User: The target is a DUF1654 domain-containing protein from Gammaproteobacteria: MSAQFKAAASYQQLSRRIQQQIARARDREQFAVTVYRFDEDDPAAWERMLGEFEELDYVSVSRVGVAEALITWNAAEAEAAS
The starting binder is a nanobody: AVQLQASGGGFVQPGGSLRLSCAASGFTFSDYAIGWFRQAPGKEREFVSYIDYDGDSTYYADSVKGRFTISRDNSKNTVYLQMNSLRAEDTATYYCAKAALLAGSPDKYFYQYWGQGTQVTVSS
Where do they meet?

Reply: On a largely helical surface. The binder's CDR3 loop covers hydrophobic target residues, including F53, L56, V59 and W73, while binder D31, K98 and D107 pair with target R48, E52 and R26, respectively. Numbering is sequential along each chain. All structures and outcomes here are predictions, with no measurements behind them.

User: Should the binder mutation K98R weaken binding?

Reply: No, predicted binding is about the same. Either positive side chain forms a salt bridge with target E52, though binder Q112 loses its hydrogen bonds to that residue. The starting design remains the template, the best so far and the basis for the next mutant.

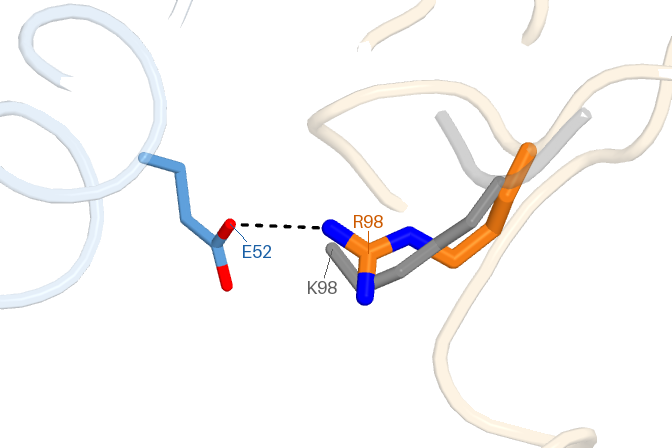
K98R beside target E52, with the old side chain gray, the new one orange and target residues blue. Only one of the repeated predictions is pictured each time, with dashes for its possible hydrogen bonds; the text follows the consensus of the predictions, so the two can differ.

User: True or false: A103I binds less well than the template.

Reply: False; it should bind about as well. Alanine only grazes target S15 and Q19, whereas isoleucine rests against R16 and Q19 and makes a backbone hydrogen bond to Q19. Binder A100 loses contact with target E52, perhaps offsetting that gain. The template stays.

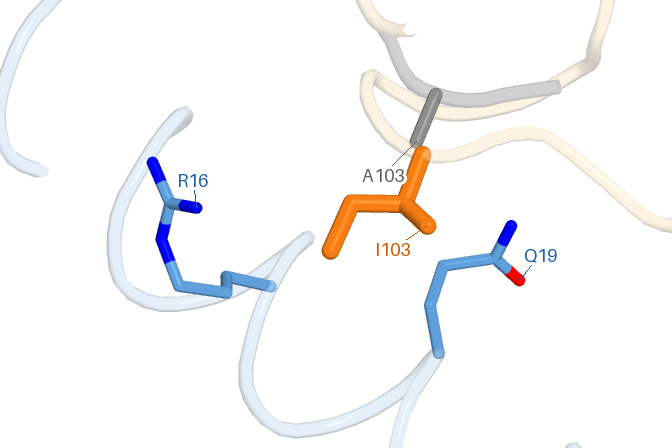
A103I with target R16 and Q19.

User: Does Y53F+Y109F show enhanced affinity?

Reply: No, computed affinity is comparable, so neither mutation is kept. Without their hydroxyls, binder positions 53 and 109 lose hydrogen bonds to target Q12 and the A75 backbone, respectively. Both rings still touch the target, although F109 keeps only Y58 and A78, losing W73 and A75.

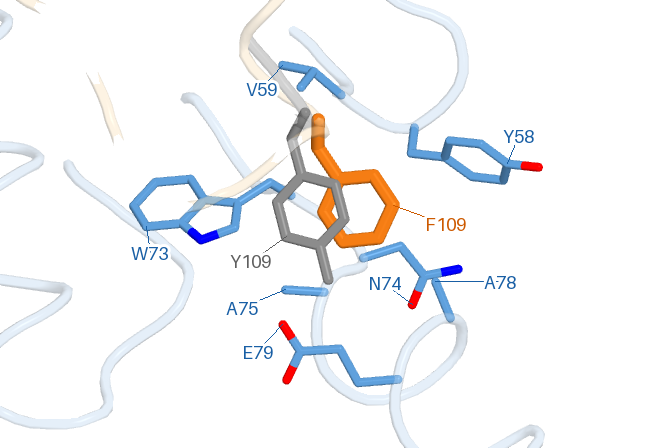
Y109F among target Y58, W73, A75 and A78.

User: Could D107N boost binding?

Reply: Yes, it is predicted to, and it becomes the template. The neutral amide gives up aspartate's salt bridge with target R26 and hydrogen-bonds to the backbone of target A76. The pose shifts: binder D31 gains target Y11 and Q12, and binder Y53 switches its hydrogen bond from target Q12 to R16. Unlike aspartate, asparagine's side chain can donate a hydrogen bond, which may favor this arrangement.

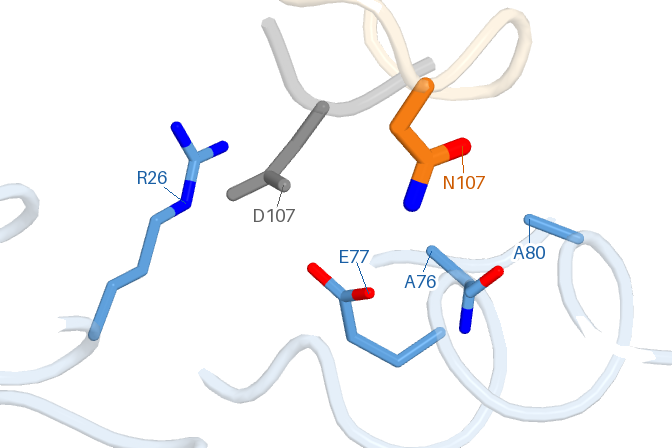
D107N with target R26, A76, E77 and A80.

User: Should Y109F alone bind worse than this template?

Reply: Yes, far worse in the prediction. Binder Y109 now lies against target Y58, A76, E79 and A80, and with phenylalanine the binder cannot be placed reliably. The hydroxyl may matter more in the shifted pose, but the contacts do not explain the contrast with Y53F+Y109F.

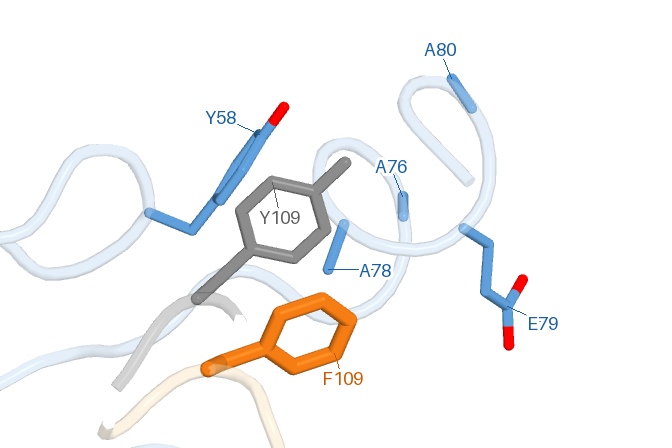
Y109F with target Y58, A76, E79 and A80.

User: True or false: Y53R weakens binding.

Reply: True, it is expected to bind less well. Tyrosine leans on target Q12 and hydrogen-bonds to R16; arginine hardly reaches Q12 and may be repelled by R16. The pose moves, and binder D31 loses its hold on target Y11, Q12 and R48.

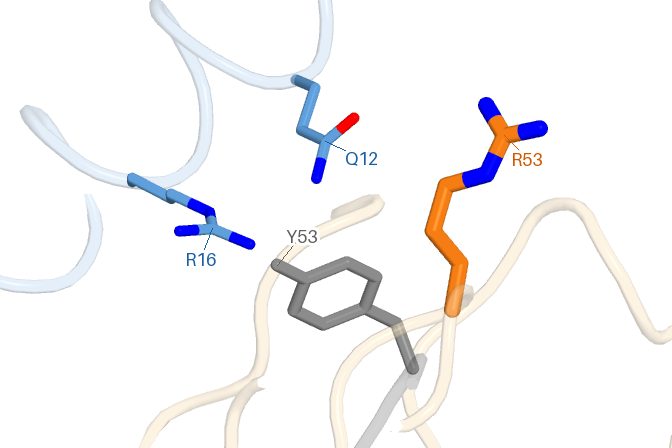
Y53R beside target Q12 and R16.

User: Does A99S+F110W enhance affinity?

Reply: Yes, modelled affinity is enhanced, and both mutations join the template. Binder position 99 has no stable target contact either way. At 110, tryptophan keeps target V59 and W73 and trades R26 and A76 for F53 and L56. The backbones of binder L102 and A103 also gain hydrogen bonds to target Q19. The larger ring plausibly fills the hydrophobic patch better, but neither mutation is tested alone.

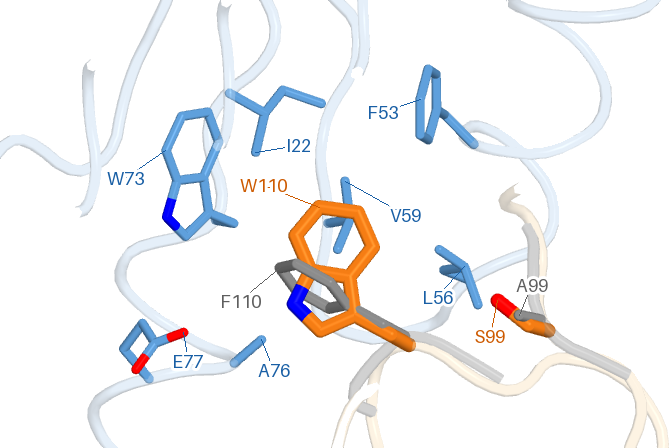
A99S+F110W with target F53, L56, V59 and W73.

User: Could W110I strengthen binding?

Reply: No, predicted binding falls sharply. Tryptophan spans target F53, L56, V59 and W73, while the isoleucine mutant has no dependable pose. Since phenylalanine also supports a pose, this patch seems to need a broad aromatic side chain.

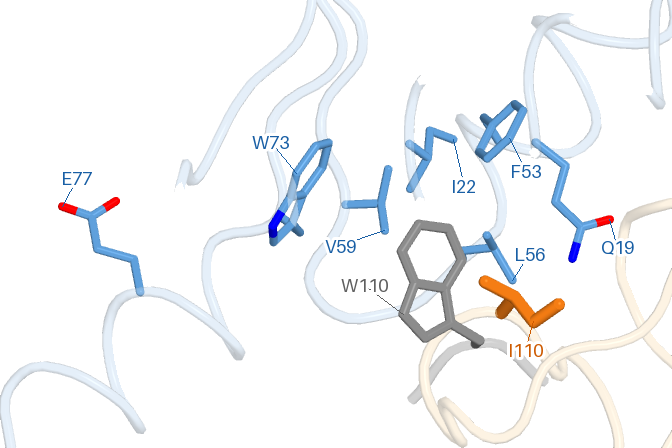
W110I among target F53, L56, V59 and W73.

User: Should L102G+A103I bind worse than the template?

Reply: Yes, it should bind far worse. Leucine lies along target Q12, S15, R16 and Q19; glycine offers only a backbone hydrogen bond to S15. Binder I103 touches target R16 and Q19, but both backbone bonds to Q19 disappear. A103I alone is neutral in the starting design, so losing leucine is the likelier cause, though that is not isolated.

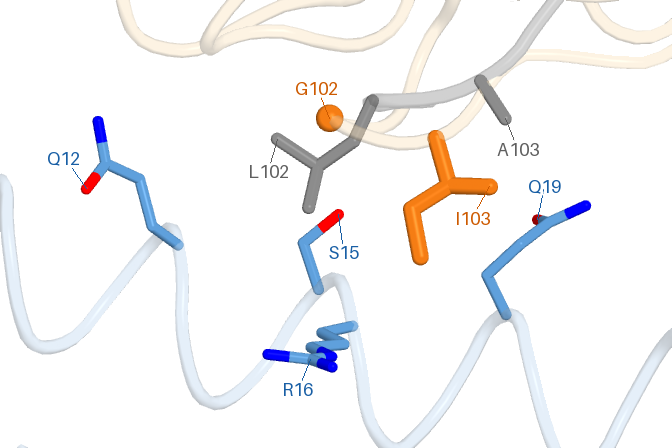
L102G+A103I along target Q12, S15, R16 and Q19.

User: True or false: with A100K+Y109M, the binder no longer binds as well.

Reply: True, computed binding is much weaker. No trustworthy pose emerges. Lysine may crowd the spot where alanine meets target E52 and L56, and methionine removes the ring lying against target Y58, A76, E79 and A80. Either could be responsible.

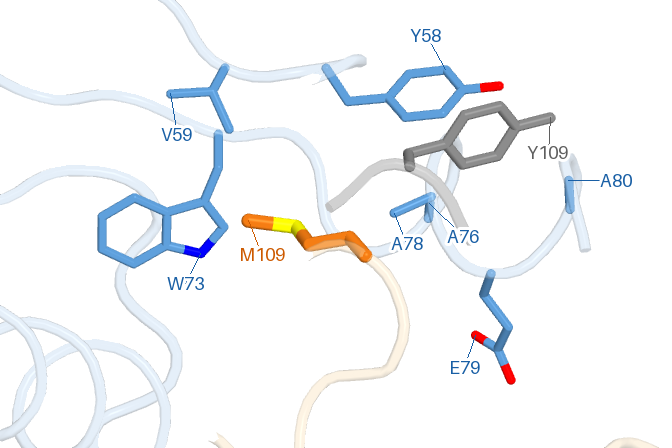
Y109M with target Y58, A76, E79 and A80.

User: Does Y113N show enhanced affinity?

Reply: No, predicted affinity is greatly diminished. Tyrosine hydrogen-bonds to target E55, whereas asparagine, probably too short, makes no lasting contact. Hydrogen bonds from binder Q112 to target E52 and from binder L102 to target Q19 also go.

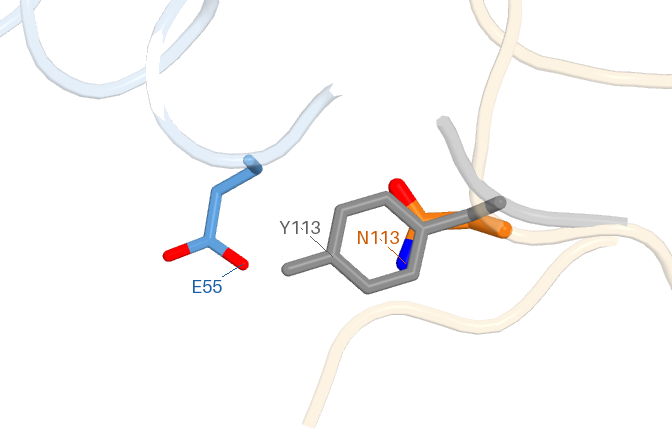
Y113N beside target E55.

User: Could N107T+Y109H boost binding?

Reply: No, it is expected to reduce binding greatly. Threonine loses asparagine's bond to the target A76 backbone and its contact with A80. Histidine keeps target Y58 but loses A76, E79 and A80. Both withdraw from the same helix, so their effects cannot be separated.

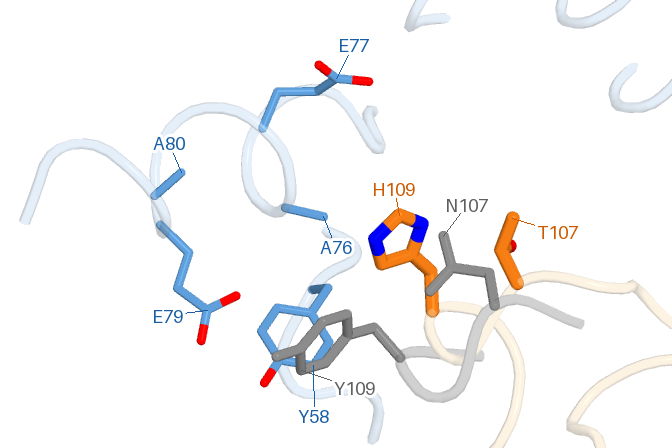
N107T+Y109H with target Y58, A76, E79 and A80.

User: Should D31M bind worse?

Reply: Yes, far worse as modelled. Methionine touches target Y11 and Q12 but lacks aspartate's hydrogen bond to Q12 and salt bridge with R48. The bridge between binder K98 and target E52 also breaks. Nonpolar contact appears a poor substitute for these charge pairs.

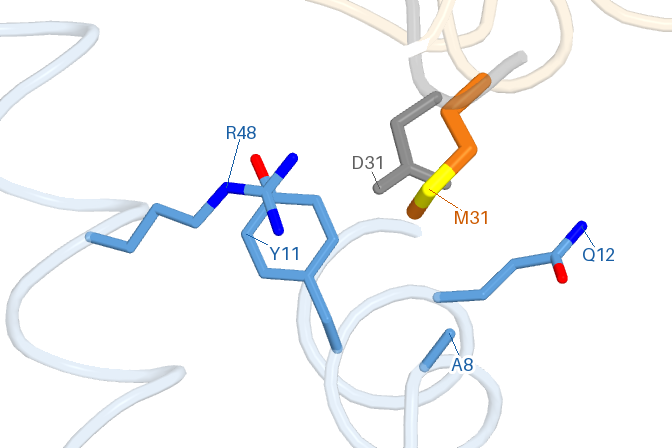
D31M with target A8, Y11, Q12 and R48.

User: True or false: A103P+N107D binds less well than the template.

Reply: True, predicted binding is far weaker. Proline rests on target R16 and Q19 but loses the backbone bond to Q19. Aspartate returns to target R26, the pose shifts, and binder D31 loses target Y11 and Q12. This resembles D107N in reverse, though proline may contribute.

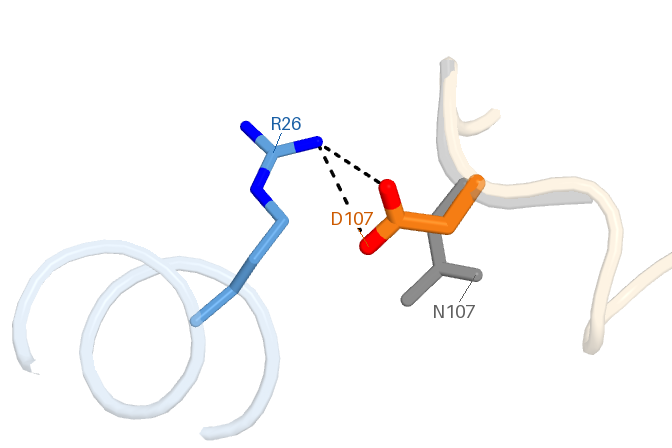
N107D near target R26, with the old binder laid onto the new pose.

User: Does Y53W enhance affinity?

Reply: No, computed affinity is diminished. Tryptophan stays against target Q12 but loses the hydrogen bond to R16. Arginine loses it too, suggesting that tyrosine's hydroxyl is useful in this pose.

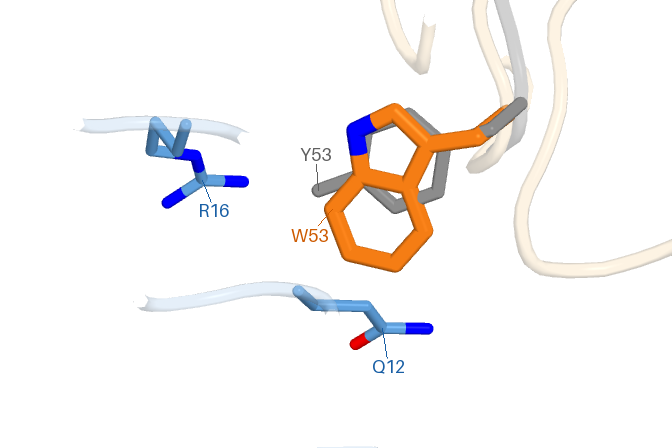
Y53W beside target Q12 and R16.

User: Could Q112A boost binding?

Reply: Yes, predicted binding improves, and this becomes the template. Glutamine hydrogen-bonds to target E52 and E55 and touches L56; alanine simply sits against E55. The contacts do not explain the gain, though glutamine's bonds may not repay the cost of shedding water and immobilizing a flexible side chain.

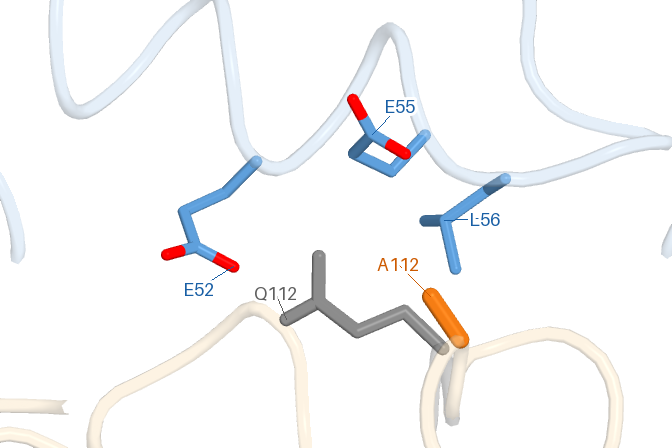
Q112A with target E52, E55 and L56.

User: Should D31K+Y111I bind worse than that template?

Reply: Yes, it should bind far worse. Its placement on the target is uncertain. Lysine puts a positive charge where aspartate pairs with target R48, so repulsion is plausible. Binder Y111 only brushes target L56, but may help shape its loop, so neither mutation takes sole blame.

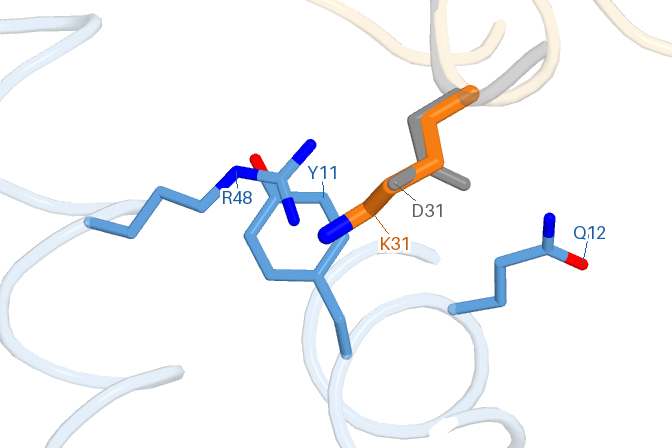
D31K near target Y11, Q12 and R48, with the mutant laid onto the template's pose.

User: True or false: D31W weakens binding.

Reply: True, modelled binding is much weaker. Tryptophan spreads over target A7, A8, Y11 and R48 but forfeits the salt bridge and the Q12 hydrogen bond. Binder Y32 also loses its hydrogen bonds to target Y11 and R48. As with methionine, bulk seems unable to replace the negative charge.

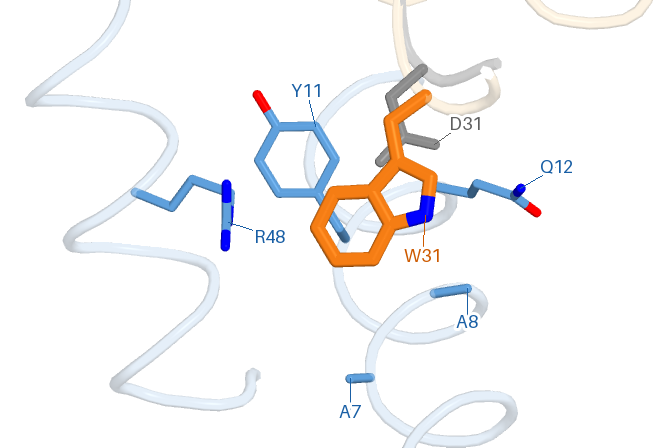
D31W with target A7, A8, Y11, Q12 and R48.

User: Which design is best overall?

Reply: The one carrying A99S+D107N+F110W+Q112A, predicted to bind far better than the start: AVQLQASGGGFVQPGGSLRLSCAASGFTFSDYAIGWFRQAPGKEREFVSYIDYDGDSTYYADSVKGRFTISRDNSKNTVYLQMNSLRAEDTATYYCAKSALLAGSPNKYWYAYWGQGTQVTVSS

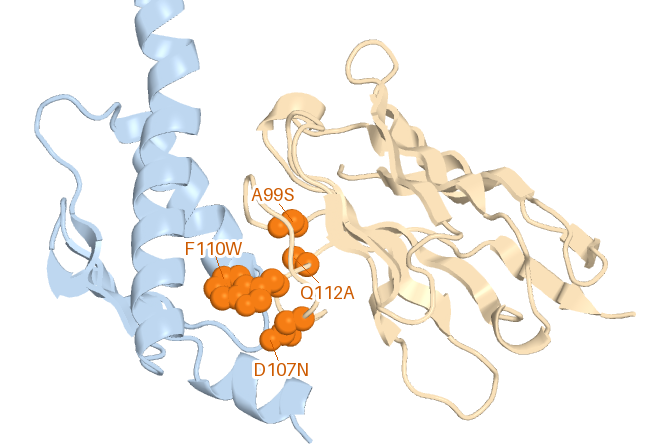
The final complex, with the target pale blue, the binder pale orange and side chains that differ from the start as orange spheres.

User: What does this target want from a binder?

Reply: The predictions favor a hydrophobic CDR3 center. A large aromatic at binder 110, tryptophan in the best design, covers target I22, F53, L56, V59 and W73. Small A100 and the leucines at binder 101 and 102 extend that surface, and binder Y109 lies against target Y58 and the helix bearing A76.

Around it, they favor specific polar partners: binder D31 and a positive residue at 98 for target R48 and E52, binder Y32 bonding to both, binder Y53 for target R16, and neutral binder N107 for the target A76 backbone. Beside target E55, they prefer alanine at binder 112 and tyrosine at 113.

They disfavor removing the binder's negative charge at 31, having one at 107, replacing its tyrosines at 53, 109 or 113 in this pose, and shrinking 110 or, probably, 102. An extra salt bridge or hydrogen bond does not by itself mean stronger predicted binding.